# Reshaping a minibinder against an archaeal MetE domain protein

The surface covered by this binder was a largely hydrophobic stretch of the target: an exposed strand edge, the helices beside it, and loops at either end, with a few basic side chains among them. It belonged to a cobalamin-independent methionine synthase MetE C-terminal/archaeal domain-containing protein from a Candidatus Bathyarchaeota archaeon.

The target: MPCLHLHSTSDGLFWNVEPLRLIESHVDDPLYRLAETKKLLEEHDKVLKASICRTDFDLLVRERLKTEKPGASEAEISERVGEAWKAIKAGRLEPSTFLEPVELLLKRLKKVIERFGPERVPFAGPECGLRAFPTYGVAIECLRRVARTCKMV

The starting binder, 66 residues long: GNIQIFVKEEAEDGGEIQIFVRPVGPDTLEVKIIYSDPDDDDDEEDRVERFLLTEDDDDNVTITYL

The predicted pose of the binder on its target:
């Protein structure tokens, strides 16, 4: 299936490419919030894939650690990220604990569907490829959470 | 809801990988992976793989190739 990952609605060249039917971007990208996106989808007869979970595992770990220690320096956070990766590789830390919860995925998905209509949102999923995850087990859990979320709408 | 699960990846050789996932049971997902050649070669069909991911009561995942 032809799919285009856009970062801006202002690129008219990409919207006019006839074989491209499916449009996507990163979680919370302005693409998913702008009224102009809906207009362009309708004018060019395209549909959206809703990106509802982040796949940058370093980012997921970093954001968790910032929440646990507000005010920590970037150097301290980076050191703790390295410690988390070591613990994951040694089997002392379950990496799926850093995945985003279903309730957050559901909030994101509902917002996209509400804005564009279910007929324009036939797909949902992780924002990017799954290779950034440390193990196949984490990637599978990510997909299972997406599946649970999609059942709830 | 009739939302299909989809993720796109770039393969190491620059090709495209499309992954489609759908629930087929309470503990089972069907995964379909489509691999596309990075070259614009219209003579070749894409390679497709399909398998099931089944989770048991102990959270073990079994892969069943189709």
């Amino acid at each position: 299936m032809p799919c285009l990952h856009l970062h801006s609605t202002s690129d008219g060249l990409f919207w006019n490419v006839e074989p491209l039917r499916l449009i996507e971007s990163h979680v919370d990208d302005p693409l998913y919030r702008l009224a102009e996106t809906k207009k362009l989808l309708e004018e060019h007869d395209k549909v959206l894939k809703a990106s509802i979970c982040r796949t940058d595992f370093d980012l997921l770990v970093r954001e968790r650690l910032k929440t646990e220690k507000p005010g920590a320096s970037e150097a301290e956070i980076s050191e703790r990220v390295g410690e988390a990766w070591k613990a994951i590789k040694a089997g002392r830390l379950e990496p799926s604990t850093f995945l985003e919860p279903v309730e957050l995925l559901l909030k994101r998905l509902k917002k996209v569907i509400e804005r564009f209509g279910p007929e324009r949102v036939p797909f949902a999923g992780p924002e990017c490829g799954l290779r950034a995850f440390p193990t196949y087990g984490v990637a599978i859990e990510c997909l299972r959470r997406v599946a649970r979320t999609c059942k709830m709408v | 809801g009739n939302i299909q699960i989809f993720v796109k990846e770039e393969a190491e050789d620059g090709g495209e990988i499309q992954i489609f996932v759908r629930p087929v049971g309470p503990d089972t997902l069907e995964v379909k992976i489509i691999y596309s050649d990075p070259d614009d070669d219209d003579d070749e069909e894409d390679r497709v793989e399909r398998f099931l991911l089944t989770e048991d009561d102990d959270d073990n995942v079994t892969i069943t190739y189709l």

Every structure and every effect on binding described here was predicted by computer, and none was measured.

The binder's first strand lay along the target's strand edge, with binder Gln4 and Phe6 making backbone hydrogen bonds to target Ala124. Each mutant was made from, and compared with, the best design so far, which we will call the parent.

## 1. F6Y and V21I

We began with F6Y and V21I, and predicted binding held. Binder Tyr6 lay against target Cys3, Leu22, Lys49 and Phe123, as phenylalanine had, and binder Ile21 still met target Leu143. Both sites apparently had room for a small addition, although a few contacts elsewhere disappeared. The starting design remained the parent.

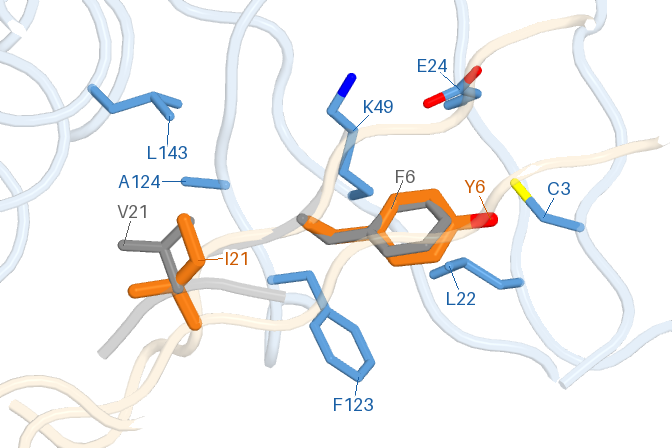
F6Y and V21I, with old side chains in gray, new ones in orange, and target residues including Leu22, Phe123 and Leu143 in blue. Each close-up shows one of several predicted models, with close polar atoms joined by dashes; the description keeps to bonds found in a majority of the models.

## 2. I3M and E9L

Computationally, the mutant carrying I3M and E9L bound far less well than the parent. Binder Met3 kept isoleucine's hydrophobic partners and added target Val121 and Pro122. Binder Leu9, however, lost glutamate's salt bridge to target Arg131 and its hydrogen bond to the backbone of target Leu130. That polar loss seemed the likelier cause, though neither change was tested alone.

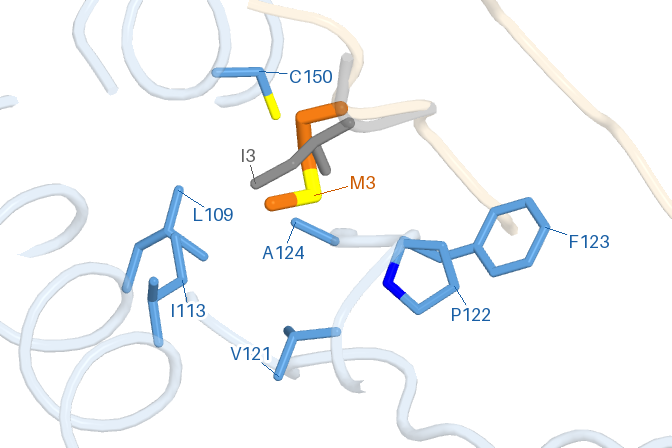
I3M among target Leu109, Ile113, Phe123 and Cys150.

## 3. I5F, E9L and P23Q

Modeled here were I5F, E9L and P23Q, and they appeared to impair binding severely. In the parent, Ile5 rested on target Val146 and Ala147, Glu9 bonded to the target loop, and Pro23 touched target Lys151. The mutant could not be placed reliably on the target. Crowding by the new ring and the loss of glutamate's bonds were both plausible causes.

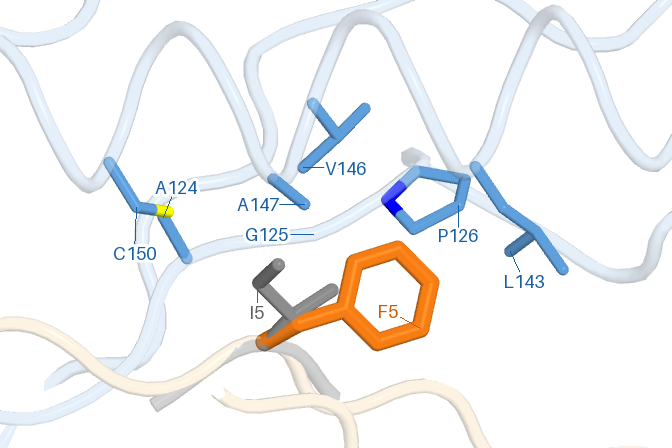
I5F near target Ala124, Val146, Ala147 and Cys150.

## 4. I5W and V7L

Following I5W and V7L, the target was expected to be bound far more weakly than by the parent. Both changes enlarged side chains already in contact, binder Ile5 with target Val146 and Ala147, and binder Val7 with target Pro126 and Leu130. No dependable arrangement emerged, perhaps because the extra bulk kept the strands from pairing.

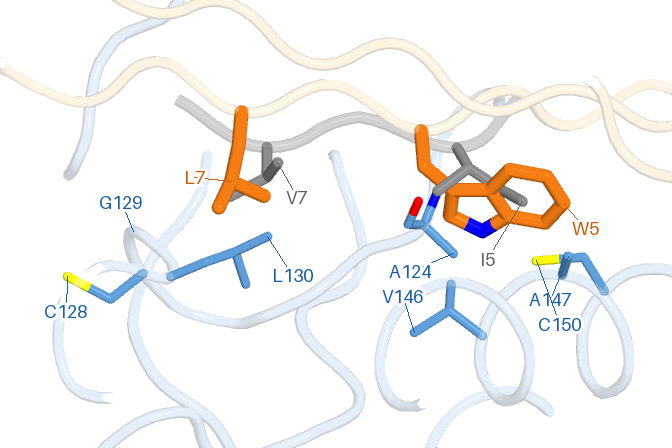
I5W and V7L with target Leu130, Val146 and Ala147.

## 5. G1Y and A11Q

The modeled complex suggested that G1Y and A11Q left binding about where it was. Binder Gly1 had made a backbone hydrogen bond with target Val153. Tyrosine instead leaned on target Ile113, Pro118 and Val153 and bonded to the backbones of Pro118 and Val121. Meanwhile binder Ile3 lost target Leu109, possibly offsetting the gain, and binder position 11 only grazed target Arg131 either way.

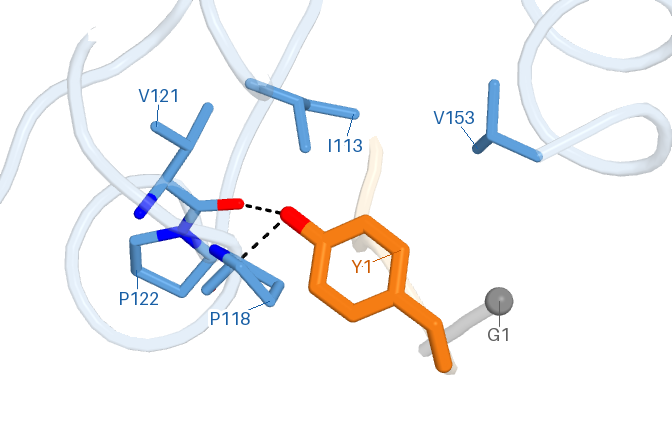
G1Y beside target Ile113, Pro118, Val121 and Val153.

## 6. E9H and E10I

With E9H and E10I, the binder was predicted to hold the target much less tightly. Binder Glu9 had engaged target Leu130 and Arg131, while binder Glu10 bonded to Arg131 through its backbone. The mutant's position was too uncertain to read contacts from, but removing two negative charges beside an arginine may have been costly.

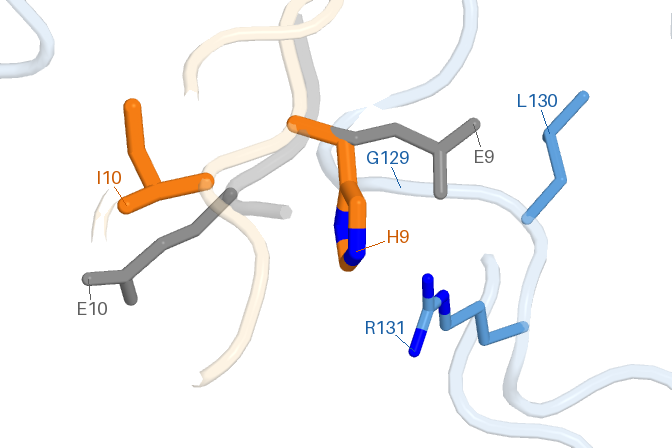
E9H and E10I at target Gly129, Leu130 and Arg131.

## 7. I3V and E16D

Next came I3V and E16D, and predicted binding worsened. Binder Val3 still touched target Phe123, Ala124 and Cys150 but no longer reached Leu109 or Ile113. Binder Asp16 gave up only a glancing contact with target Met1, so an underfilled hydrophobic pocket was the more natural explanation.

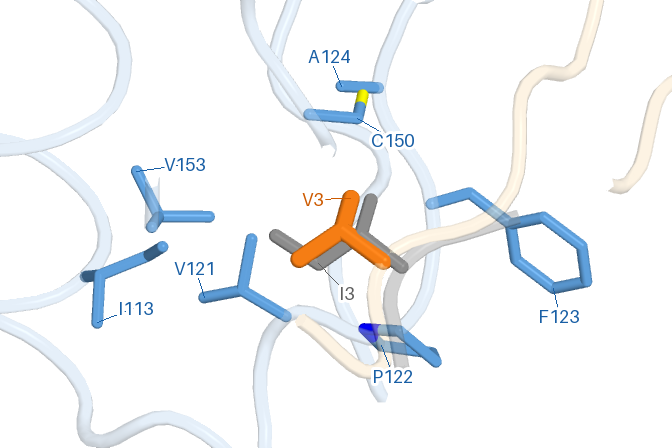
I3V with target Ile113, Phe123, Ala124 and Cys150.

## 8. G1Q and I5V

In the computation, the mutant carrying G1Q and I5V bound better than the parent. Binder Gln1 traded glycine's backbone bond for packing against target Ile113, Pro118 and Val153, plus a hydrogen bond to the Pro118 backbone. Binder Val5 kept target Val146 and Ala147 with one carbon fewer, and binder Val61 gained target Arg144. A better-covered end, an easier fit, or both could have helped. This mutant became the parent.

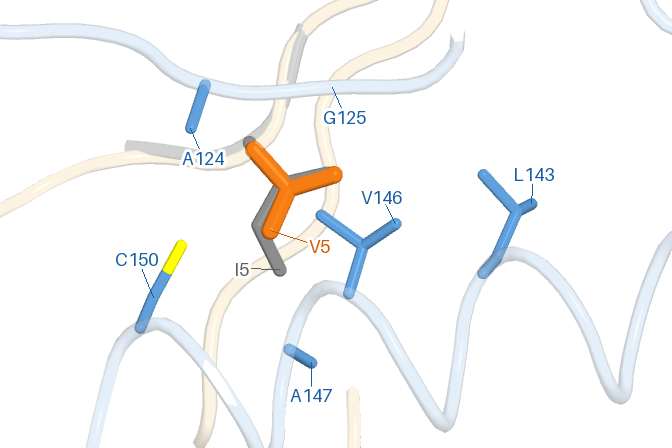
I5V facing target Leu143, Val146, Ala147 and Cys150.

## 9. Q1G, V5I and Y35R

This model combined Q1G, V5I and Y35R, which appeared to impair binding. Binder Gly1 lost glutamine's packing around target Pro118, while binder Ile5 met the same partners as valine. Binder position 35 had no lasting contact before or after, so the decline probably came from undoing the previous pair of changes.

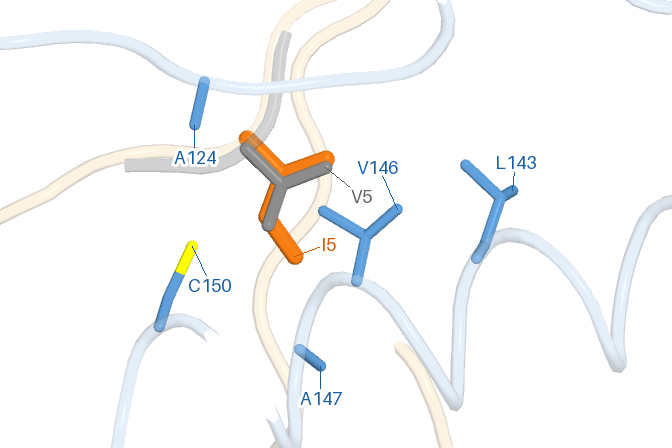
V5I near target Ala124, Val146 and Ala147.

## 10. Q4M and E12Q

After Q4M and E12Q, the target was expected to be bound about as well as by the parent. Binder Met4 preserved the backbone hydrogen bonds to target Pro122 and Ala124 and the contact with Phe123, suggesting that the main chain did much of the work here. Binder position 12 still only brushed target Arg131. Neither change was kept.

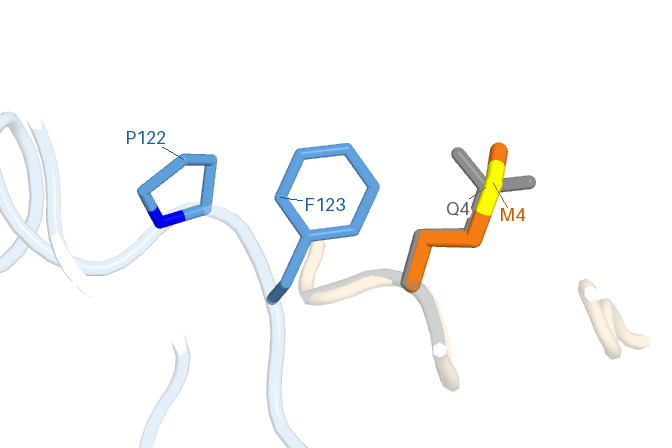
Q4M alongside target Pro122 and Phe123.

## 11. F6Y, E9Q and Q18E

The modeled complex suggested that F6Y, E9Q and Q18E tightened binding. Binder Tyr6 kept phenylalanine's partners, and binder Glu18 held target Met1 as glutamine had. Binder Gln9 stopped packing against target Leu130 but retained the hydrogen bond to its backbone; the salt bridge to target Arg131 was already absent in this parent.

Farther away, binder Phe51 gained target Ile140 and binder Leu53 gained target Arg144. The local contacts did not explain the improvement, and no single change could claim it. All three were carried forward in the new parent.

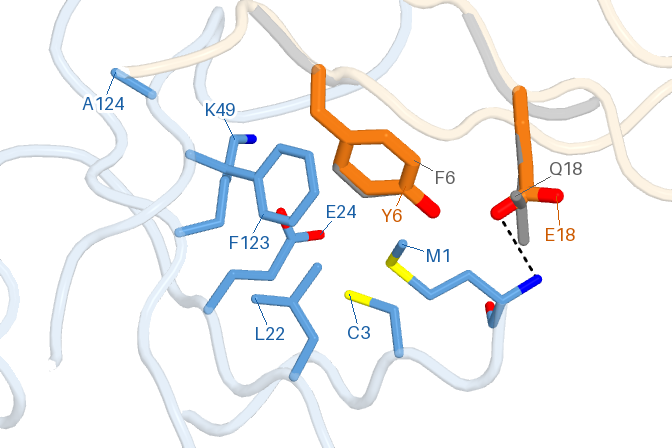
F6Y and Q18E with target Met1, Cys3, Leu22 and Phe123.

## 12. G25S and T54V

Following G25S and T54V, the binder was predicted to bind about as tightly as the parent. Binder Gly25 had only skimmed target Lys151, serine made no consistent contact, and binder position 54 stayed out of the interface. With apparently little at stake at either site, the parent stood.

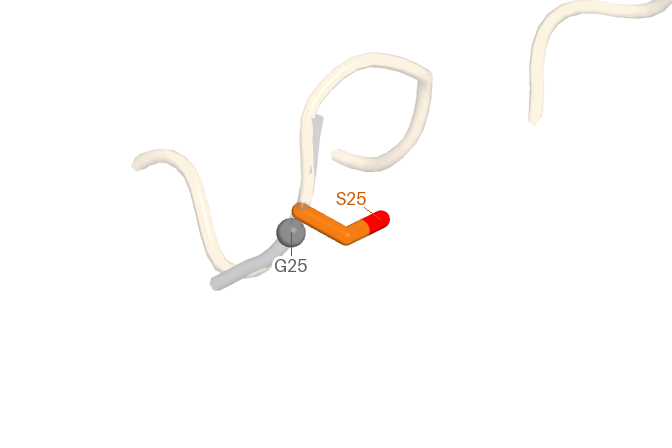
G25S, with no target residue near enough to be drawn.

## 13. K8R, E10P and L29D

Here the changes were K8R, E10P and L29D, and predicted binding held. Binder Arg8 kept the hydrogen bond to the backbone of target Cys3 and added packing there, while binder Pro10 preserved its own backbone's bond to target Arg131. Binder Asp29 exchanged leucine's packing against target Arg144 and Ala147 for a salt bridge with Lys151. That bridge may have balanced the lost packing, which extended to binder Pro23, Leu53 and Val61. The parent was retained.

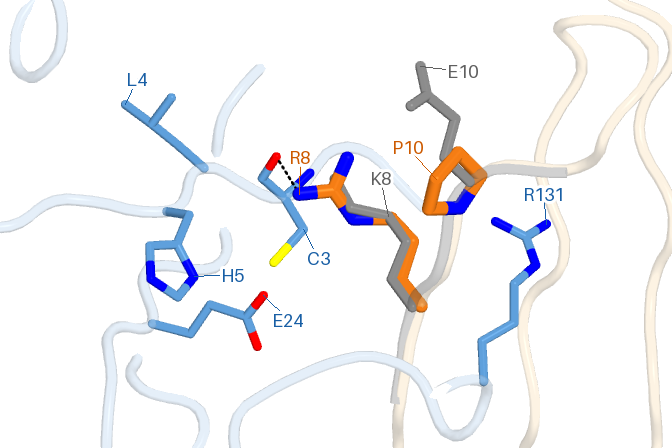
K8R and E10P with target Cys3, His5, Glu24 and Arg131.

## 14. Q1M and E55A

Computationally, the mutant carrying Q1M and E55A bound far more poorly than the parent. Binder Met1 kept glutamine's partners, but binder Ala55 could not form glutamate's salt bridge with target Arg144. Binder Leu53 and Val61 also lost that arginine, and binder Phe51 lost target Ile140, although binder Val7 picked up target Leu130. The salt bridge may therefore have secured a whole patch against the helix, but E55A was not tested alone.

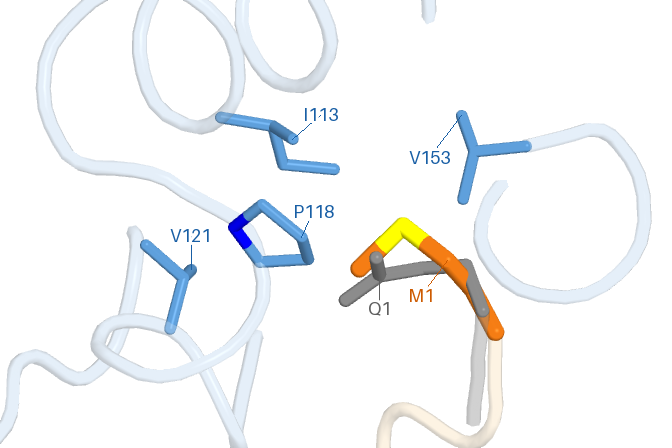
Q1M beside target Ile113, Pro118 and Val153.

## 15. Q1E and V5I

What was modeled here was Q1E with V5I, and the pair appeared to weaken binding. Binder Glu1 no longer settled against target Ile113, Pro118 and Val153, perhaps because a charge suited that nonpolar patch poorly. Binder Ile5 kept valine's partners, yet binder Phe51 and Leu53 lost target Ile140 and Arg144, respectively. Either change could have contributed.

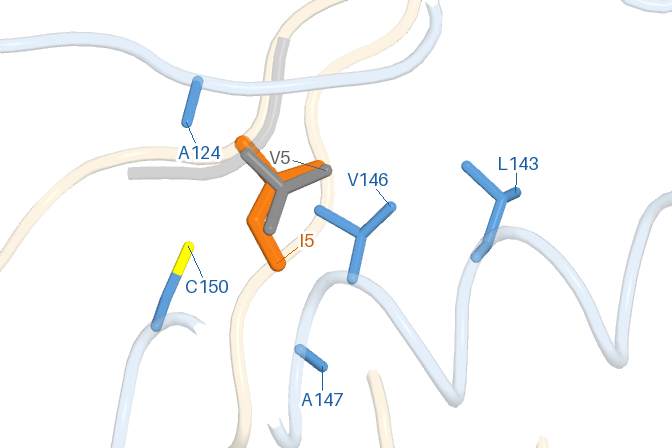
V5I against target Leu143, Val146 and Ala147.

## 16. V5Y and K8L

Following V5Y and K8L, the target was expected to be bound far worse than by the parent. There was no trustworthy complex to inspect. Tyrosine may have overfilled the space where binder Val5 met target Val146 and Ala147, and leucine had no side-chain donor to replace the bond from binder Lys8 to the backbone of target Cys3.

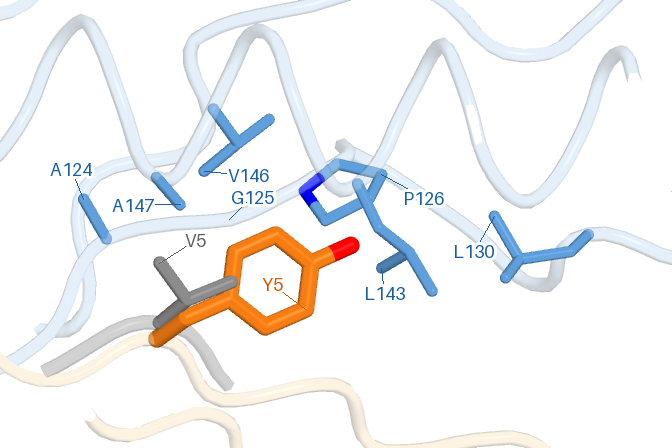
V5Y among target Pro126, Leu143, Val146 and Ala147.

## What this target wanted from a binder

The best design was mutant 11, which carried G1Q, I5V, F6Y, E9Q and Q18E. Its interface was modeled with confidence, and it was predicted to bind far better than the start.

Its sequence: QNIQVYVKQEAEDGGEIEIFVRPVGPDTLEVKIIYSDPDDDDDEEDRVERFLLTEDDDDNVTITYL

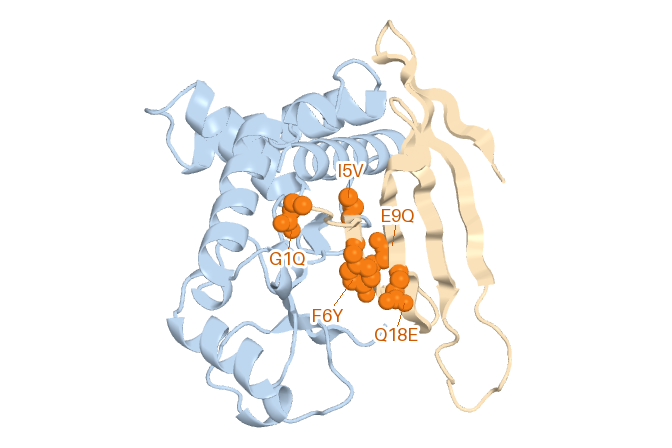
The final complex, with the target in pale blue, the binder in pale orange, and side chains that differ from the start as orange spheres.

The predictions favored a binder strand paired with target Pro122 and Ala124 through the backbone of positions 4 and 6. Along the binder, they favored glutamine at 1 together with valine at 5, a hydrophobic residue at 3 long enough to reach target Leu109 and Ile113, and a side chain at 9 able to hydrogen bond to the backbone of target Leu130. Phenylalanine or tyrosine served at 6, and lysine or arginine at 8. Across the sheet, they favored binder Glu55 paired with target Arg144, with hydrophobic packing nearby.

The changes to avoid, all judged in combination with others, were aromatic rings at binder position 5, shortening at 3, a negative charge at 1, leucine at 9, joint removal of the acids at 9 and 10, and loss of the acid at 55.